The target is a serine/threonine protein kinase from a Candidatus Woesearchaeota archaeon. The site spans a helical surface and neighbouring loops, where basic side chains lie among hydrophobic ones.

Target sequence: MAKKLELGEVIGKGKRGVVRGCTFDGKKCAVKVPNVKSDAICRISNESYWLKRLNEYGIGPEFVYADSDVLVMEFLDGIHLVDYLKVEKDDEKIRKVFKKILKECRIMDKLKVNKLEMHRITKNAIVVGTNVVLIDFERCKRVLVPKNVTQFFQFLIKRGFVSSSKVLKDLRKYKEDTSEMNFKVLEKFV

The 66-residue starting minibinder: ELREFILEFFEMLVGFFEHFFEIVQKAPRNGKRVSESSIKPFLNQFEEFLEEALEVFRRLLRKERR

A model of the two together, with the target as the first chain:
């Protein structure tokens, strides 16, 4: 029933579409609308597929509705990670955010799914209060050699949150063998 | 190692099959058909997966021959 979706203001723009605030069945939501290109519609389908699966593990904004034209999901009333890092000065709050992201990267690694661009997560996560939510699953794909944890550590190293010289050996071990033991070693750096 | 690779490979094939059905259900239709351009990015991902799988398989075969 098309009358259940009422579009609001643009809240984000990407290469493949626009994210708007909306009302769906009387509830405040976010909606992703693809650009008119046919490959943008396929990316909405890919994002819808992965969001539903990852929601089973508490990852991403809650899935609400999808069809060939739109993806409706939870509205996240927060700020992008990049903006959060500019204003938050409490190291413990920042570490809490990073620990949650790392745990979710581990889950995606175990699921053999690459989210992609976890080394550039500044616009791919929204901080809501004390919580963080990963967003933008349109490029998710199945892989035999997952890279989510190692790419997130690349981000942490580049931003100076973890020392490259201290962690590089353990990152190589994890990339060669994504065991729980090798992950637990990495987790201690965050 | 080879047995574990084969099992994982087939498990991931089932995942691709499941994903394909969902894409077909949601792709824009020209009448009742799914257009090639709507599934092409998925097919590219599947091809990339097969290439990755072949590389891993070749690596395992070299390891067995040493």
């Amino acid at each position: 029933m098309a009358k259940k979706l009422e579009l609001g203001e643009v809240i984000g723009k990407g290469k493949r579409g626009v994210v708007r605030g909306c009302t769906f069945d009387g509830k405040k939501c976010a909606v992703k609308v693809p650009n008119v290109k046919s490959d943008a519609i396929c990316r909405i389908s890919n994002e819808s597929y992965w969001l539903k699966r990852l929601n089973e593990y508490g990852i991403g904004p809650e899935f609400v509705y999808a069809d060939s034209d739109v993806l409706v999901m939870e509205f996240l009333d927060g700020i992008h990670l990049v903006d959060y890092l500019k204003v938050e000065k409490d190291d413990e709050k920042i570490r809490k955010v990073f620990k949650k992201i790392l745990k979710e990267c581990r889950i995606m690694d175990k699921l053999k799914v690459n989210k992609l661009e976890m080394h550039r997560i500044t616009k791919n996560a929204i901080v809501v209060g004390t919580n963080v939510v990963l967003i933008d699953f349109e490029r998710c794909k199945r892989v035999l050699v997952p890279k989510n944890v190692t790419q997130f550590f690349q981000f942490l190293i580049k931003r100076g949150f973890v020392s490259s010289s201290k962690v590089l050996k353990d990152l190589r071990k994890y990339k060669e063998d994504t065991s729980e033991m090798n992950f637990k070693v990495l987790e201690k750096f965050v | 190692e080879l047995r574990e690779f084969i099992l994982e490979f087939f498990e991931m094939l089932v995942g691709f099959f499941e994903h394909f059905f969902e894409i077909v259900q949601k792709a824009p239709r020209n009448g009742k058909r799914v257009s090639e351009s709507s599934i092409k990015p998925f097919l590219n991902q599947f091809e990339e997966f097969l290439e990755e799988a072949l590389e891993v398989f070749r690596r395992l075969l070299r390891k067995e021959r040493r």

Two binder helices form the starting interface. On the first, Glu8, Met12, Gly15 and Phe16 meet the target loops carrying Lys112 and Arg142 to Leu144, while His19 and Glu22 lie against target Tyr49. On the second, Pro41 touches target Cys42, and Gln45, Glu48, Phe49 and Glu52 follow the target loop from Lys141 to Val145. All structures and outcomes here come from computation rather than measurement.

## Mutant 1: A27G

The predicted effect of A27G is neutral, and the starting design remains the running best. Neither alanine nor glycine at this binder loop position keeps a steady contact with the target, so the methyl group appears dispensable here.

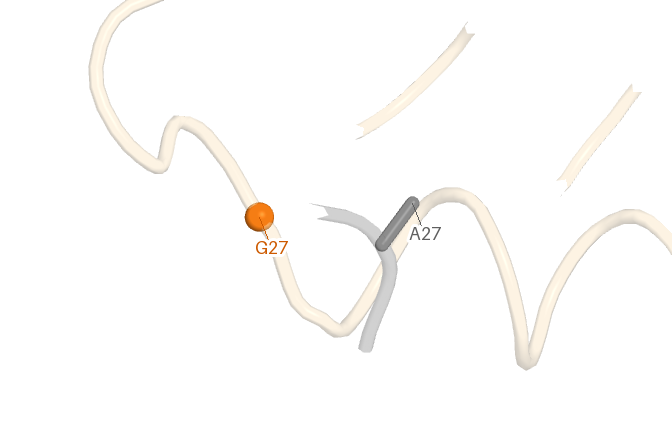
A27G, with the old binder laid onto the new pose; close-ups show old side chains in gray, new ones in orange and target residues in blue, though none is near enough here. Each close-up shows one of several predicted models, with close polar atoms joined by dashes; only those that persist from model to model count as bonds in the text.

## Mutant 2: E8R/E52R

E8R/E52R is predicted to destabilize the complex severely and is discarded. Binder Glu8 forms a salt bridge with target Lys112, while binder Glu52 hydrogen-bonds to the target backbone at Leu144 and Val145. The mutant cannot be placed reliably, but arginine would plausibly repel the lysine and could not replace a carboxylate as a hydrogen-bond acceptor.

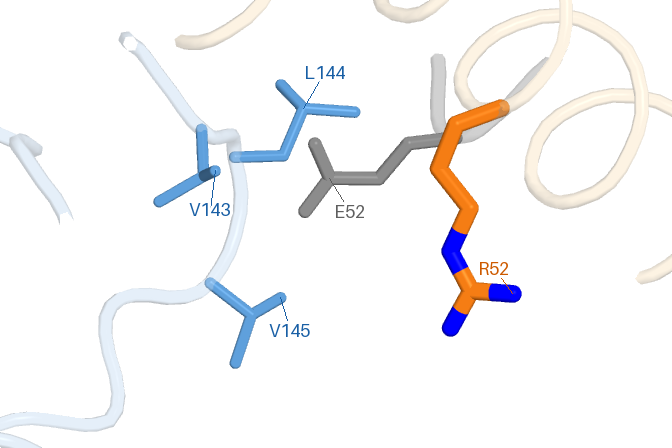
E52R beside target Val143, Leu144 and Val145.

## Mutant 3: E8K/E22A

The E8K/E22A mutant is predicted to bind more weakly and is set aside. Binder Lys8 rests against target Lys112 and Leu144 without the former salt bridge. Binder Ala22 loses both the glutamate's packing against target Tyr49 and its pairing with Lys52. Either substitution could be responsible.

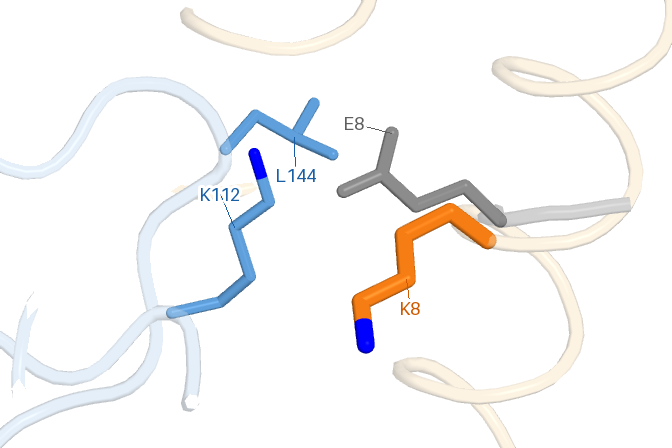
E8K with target Lys112 and Leu144.

## Mutant 4: F16L

F16L is predicted to impair binding, so phenylalanine stays. In the first helix, Phe16 lies against target Arg142, whereas the leucine mutant has no dependable pose. A flat aromatic ring may suit arginine's planar guanidinium group better than a branched aliphatic chain does.

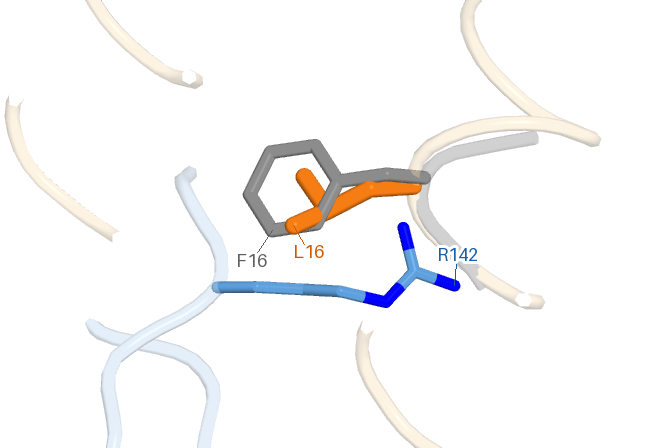
F16L next to target Arg142.

## Mutant 5: P41F

P41F is predicted to stabilize the complex and becomes the running best. Proline at this second-helix position touches only target Cys42, while phenylalanine also reaches Arg43 and Asn46. The larger ring probably covers more of the target helix, and removing proline may also favor the binder's own helical backbone.

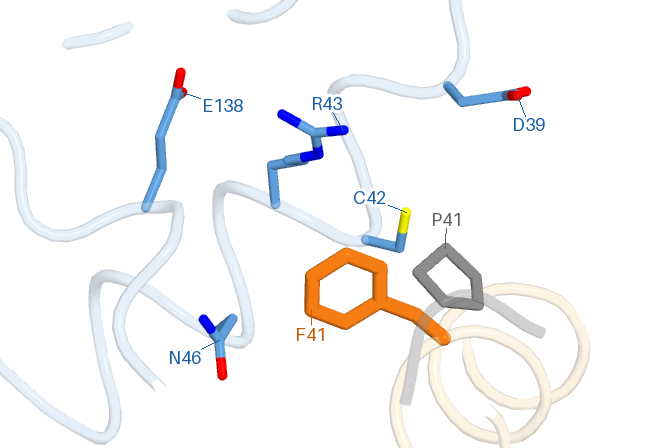
P41F among target Asp39, Cys42, Arg43, Asn46 and Glu138.

## Mutant 6: N30R/R66Q

N30R/R66Q leaves predicted binding essentially unchanged and is not retained. Unlike the asparagine it replaces, Arg30 in the binder loop engages the target, hydrogen-bonding to Ser45 and touching Ser68. Binder position 66 makes no lasting contact in either form. The new polar interaction may only repay the cost of ordering and desolvating a flexible side chain.

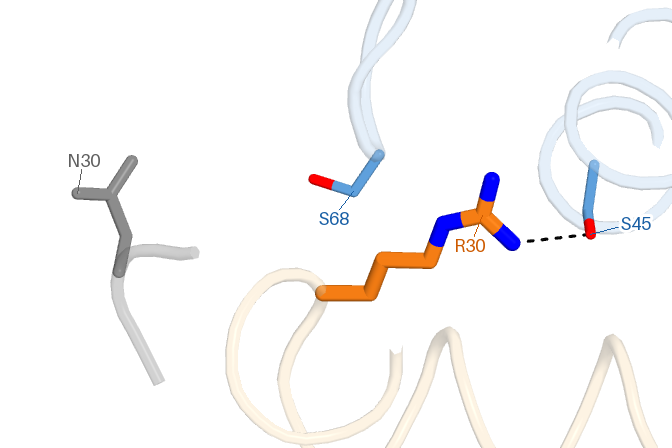
N30R with target Ser45 and Ser68, the old binder superposed on the new pose.

## Mutant 7: F16H/S37E

For F16H/S37E the predicted effect is negative, and the running best stands. Binder His16 still meets target Arg142, with a smaller, more polar ring. In the second helix, Ser37 only grazes target Cys42, whereas Glu37 lies against target Ser38. Binder Lys32 gains a hydrogen bond to target Ser68, but binder Gln45 leaves target Lys141. The two substitutions' effects cannot be separated.

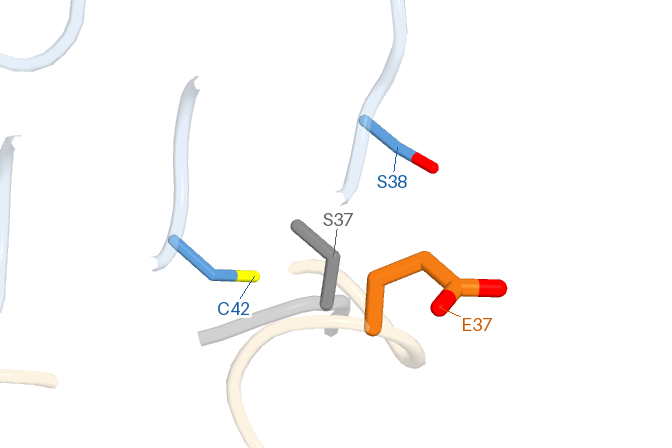
S37E near target Ser38 and Cys42.

## Mutant 8: F16I/E52V

F16I/E52V is predicted to bind far more weakly and is dropped. No trustworthy pose emerges. Isoleucine removes the ring facing target Arg142, and valine's side chain cannot hydrogen-bond to the target backbone at Leu144 and Val145. Both replacements are also beta-branched, which generally suits helices poorly.

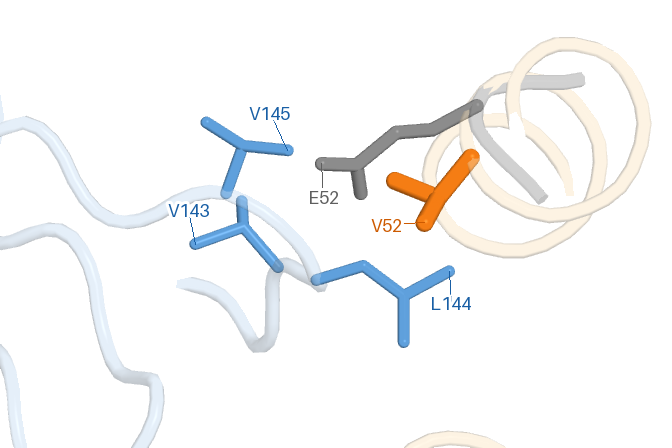
E52V with target Val143, Leu144 and Val145, the mutant laid onto the earlier pose.

## Mutant 9: E22F/K26F

E22F/K26F is predicted to improve binding, and both substitutions join P41F in the running best. In the first helix, Glu22 touches target Tyr49 and by now pairs with both Lys52 and Arg53. Phe22 gives up those salt bridges and packs against target Ser48 and Tyr49. Binder Lys26 has no steady partner, whereas Phe26 covers target Ala66, Asp67 and Ser68.

The second helix adjusts too: its Ser37 and Ser38 gain hydrogen bonds to the target's Cys42 backbone and Ser45, respectively, and its Phe41 trades target Cys42 for Ile41. Added packing may outweigh the lost ion pairs, although removing a lysine near a basic surface could also contribute.

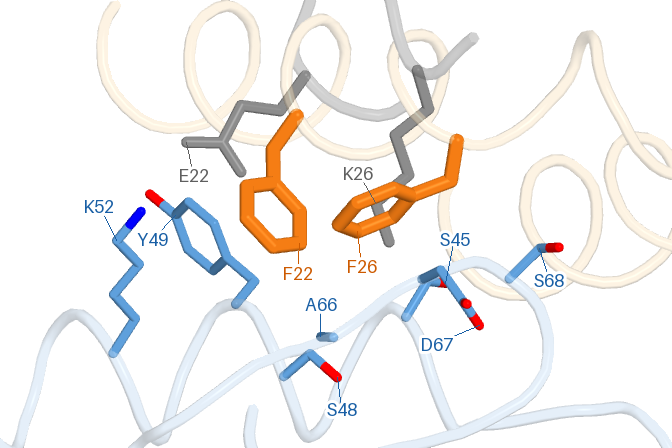
E22F/K26F with target Ser48, Tyr49, Lys52 and Ala66 to Ser68.

## Mutant 10: R29K/E52P

R29K/E52P is predicted to destabilize the complex and is not kept. Binder loop position 29 has no persistent contact before or after. Pro52 merely brushes target Leu144, losing the glutamate's hydrogen bonds, and binder Glu8 and Phe26 lose some packing. The proline, which may also distort the second helix, is the likelier cause.

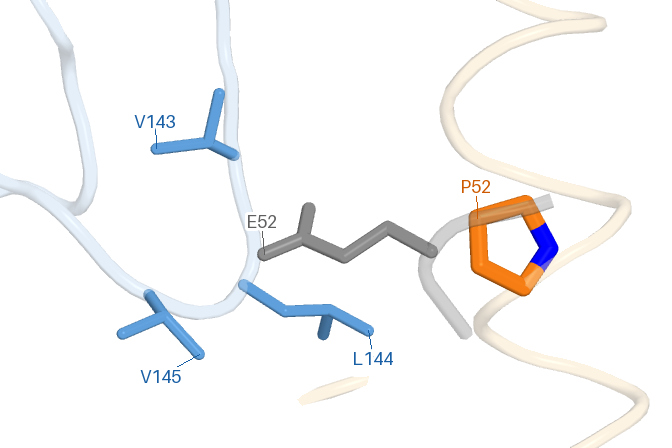
E52P opposite target Val143, Leu144 and Val145.

## Mutant 11: F49H/E52S

The predicted effect of F49H/E52S is strongly negative, leaving the running best unchanged. Binder Phe49 rests on target Leu144, while His49 touches target Arg142 through Leu144 and hydrogen-bonds to the Arg142 backbone. Binder Ser52, however, scarcely reaches this loop, and binder Glu8, Met12 and Glu18 also lose contacts. The histidine's new bond apparently cannot make up for losing both the hydrophobic ring and the glutamate's hold on the backbone.

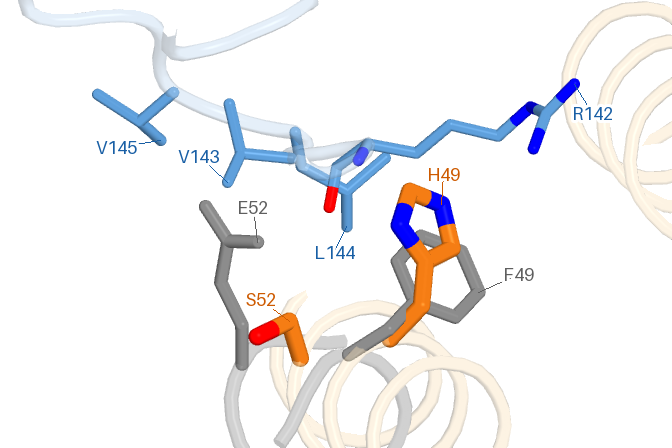
F49H/E52S along target Arg142 to Val145.

## Mutant 12: H19S/N30H

H19S/N30H is predicted to impair binding and is rejected. In the first helix, Ser19 preserves the contact with target Tyr49 and adds a hydrogen bond to Arg142. In the binder loop, His30 keeps the asparagine's bond to target Ser68 and adds one to Asp69. Meanwhile, binder Ser37 and Ser38 lose their hydrogen bonds to the target, so local gains may be outweighed elsewhere.

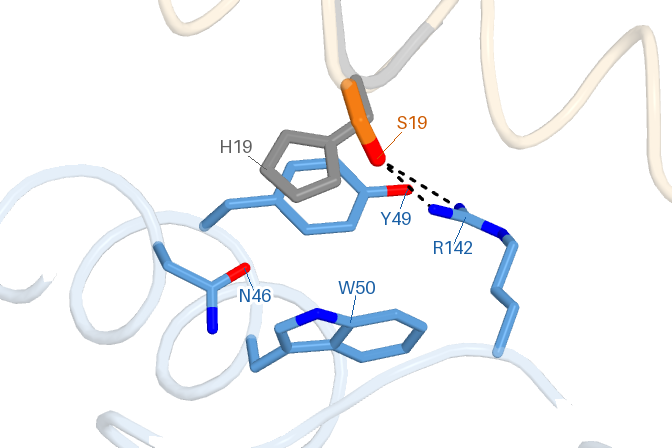
H19S amid target Asn46, Tyr49, Trp50 and Arg142.

## Mutant 13: F22M/V34A

With F22M/V34A, the binder is predicted to bind more weakly, and neither substitution is adopted. Met22 retains target Tyr49 but loses Ser48, and binder Phe26 comes away from target Ala66 to Ser68. Binder loop position 34 has no stable contact either way. This suggests a role for the ring at position 22, though an indirect effect of V34A remains possible.

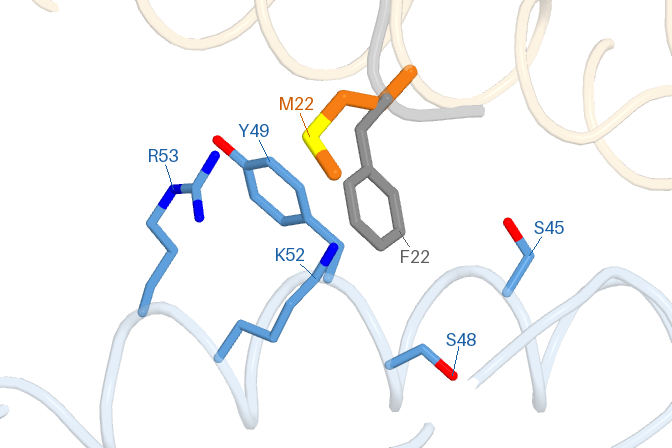
F22M with target Ser45, Ser48, Tyr49, Lys52 and Arg53.

## Mutant 14: F16W/F22Y

F16W/F22Y is predicted to be neutral, so both phenylalanines remain. Binder Trp16 maintains the packing against target Arg142. Binder Tyr22 keeps target Ser48 and Tyr49, adding contact with Ser45 and a hydrogen bond to Ser48, while other contacts are gained and lost across the interface. Both positions appear to tolerate another large aromatic residue, at least in combination.

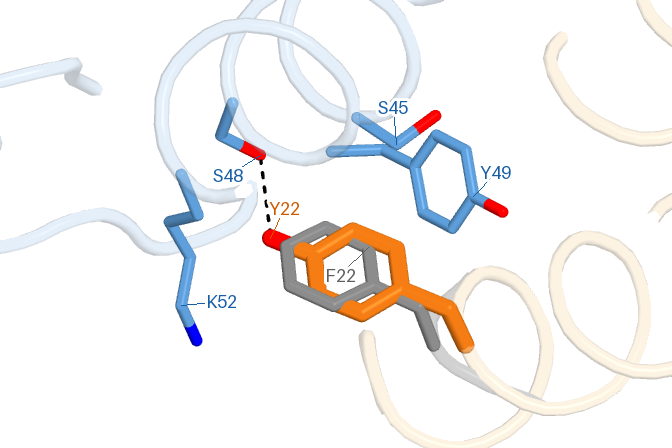
F22Y beside target Ser45, Ser48, Tyr49 and Lys52.

## Mutant 15: F26R

F26R is predicted to destabilize the complex and is discarded. Arginine exchanges the ring's packing across target Ala66 to Ser68 for a hydrogen bond to the Ala66 backbone, and brings a positive charge close to target Lys52. Repulsion, together with poorly compensated loss of packing, is a reasonable explanation.

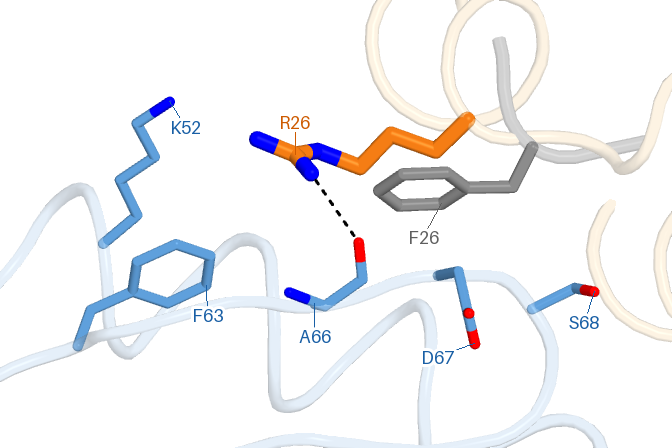
F26R with target Lys52, Phe63 and Ala66 to Ser68.

## Mutant 16: E8D/F41A

E8D/F41A has a negative predicted effect and is not carried forward. Binder Asp8 keeps the salt bridge to target Lys112 but no longer reaches Leu144. Binder Ala41 touches only target Cys42, where phenylalanine spans Ile41, Arg43 and Asn46, and polar contacts from binder Glu18, Ser37 and Ser38 disappear. The result agrees with the benefit predicted for P41F, although E8D may share the cost.

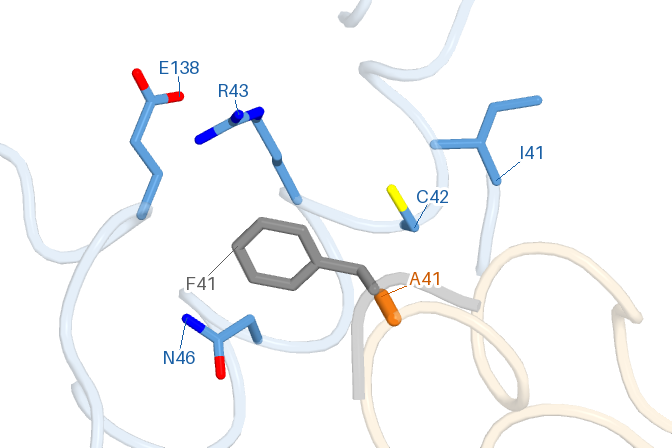
F41A among target Ile41, Cys42, Arg43, Asn46 and Glu138.

## Mutant 17: H19Q

H19Q makes no appreciable difference to predicted binding, and histidine is retained. Binder Gln19 still lies against target Tyr49 and adds hydrogen bonds to Asn46 and Arg142. Binder Glu18 loses its salt bridge with target Arg53, which may cancel the gain.

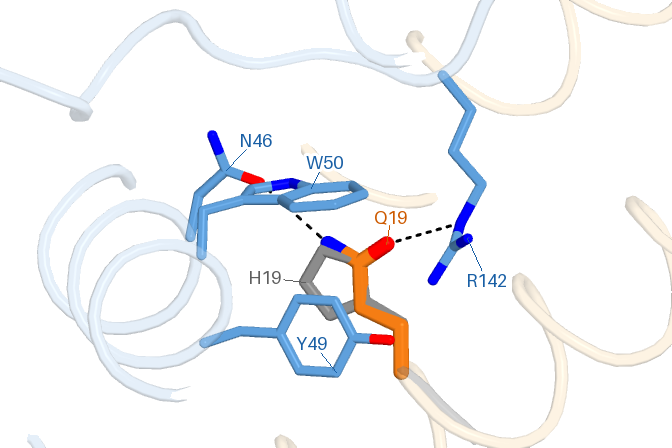
H19Q with target Asn46, Tyr49, Trp50 and Arg142.

## Mutant 18: E18D/F26E

E18D/F26E is predicted to bind more tightly and becomes the running best. In the first helix, Asp18 preserves the salt bridge to target Arg53 and adds packing and a hydrogen bond with Tyr49. Binder Glu26 replaces the ring's contacts with a salt bridge to target Lys52. The binder loop also gains contacts, with the Ala27 backbone hydrogen-bonding to target Ser68 and Arg29 resting on target Tyr65. Charge complementarity at position 26 would fit the opposite result for arginine, but neither substitution is tested alone.

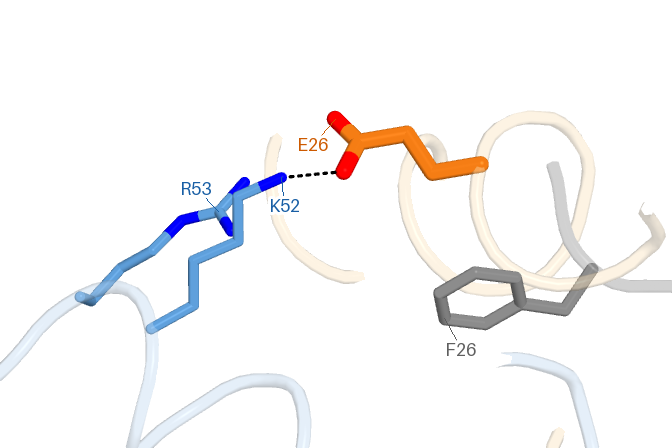
F26E near target Lys52 and Arg53, the old binder superposed on the new pose.

## The final design and the target's preferences

Mutant 18 is the overall best. It carries E18D/E22F/K26E/P41F relative to the start and is predicted to bind far more tightly, with a confidently modelled interface.

Final sequence: ELREFILEFFEMLVGFFDHFFFIVQEAPRNGKRVSESSIKFFLNQFEEFLEEALEVFRRLLRKERR

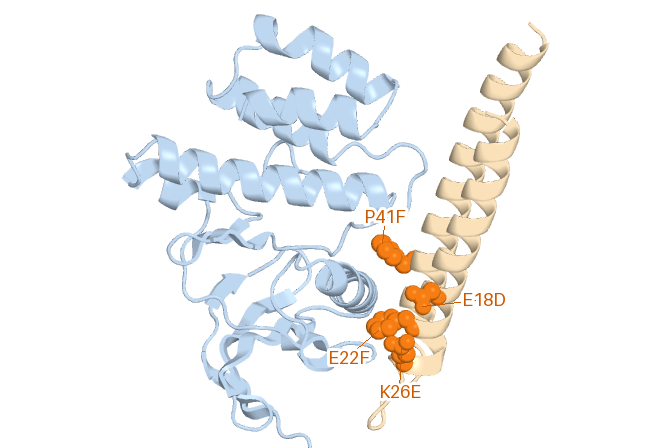
The final complex, with the target pale blue, the binder pale orange and side chains that differ from the start as orange spheres.

The predictions favor acidic binder residues opposite the target's basic ones: Glu8 against Lys112, Asp18 against Arg53, Glu26 against Lys52 and Glu48 against Lys141. They also favor keeping binder Glu52 on the target backbone at Leu144 and Val145. Every mutant replacing it fares worse, although each carries a second substitution.

Large aromatic side chains are favored at binder position 16 against target Arg142, at 22 against target Ser48 and Tyr49, and at 41 against target Cys42, Arg43 and Asn46. Binder position 19 accepts histidine or glutamine. Binder Met12 and Phe49 provide hydrophobic cover for target Leu144, though, like Glu48, neither is tested individually.

The predictions argue against positive charge at binder position 26, and less directly at 8 and 52, and against smaller or aliphatic replacements for the rings at 16, 22 and 41. Extra hydrogen bonds alone bring no reliable predicted gain, so the favored design preserves aromatic packing while matching the target's charges.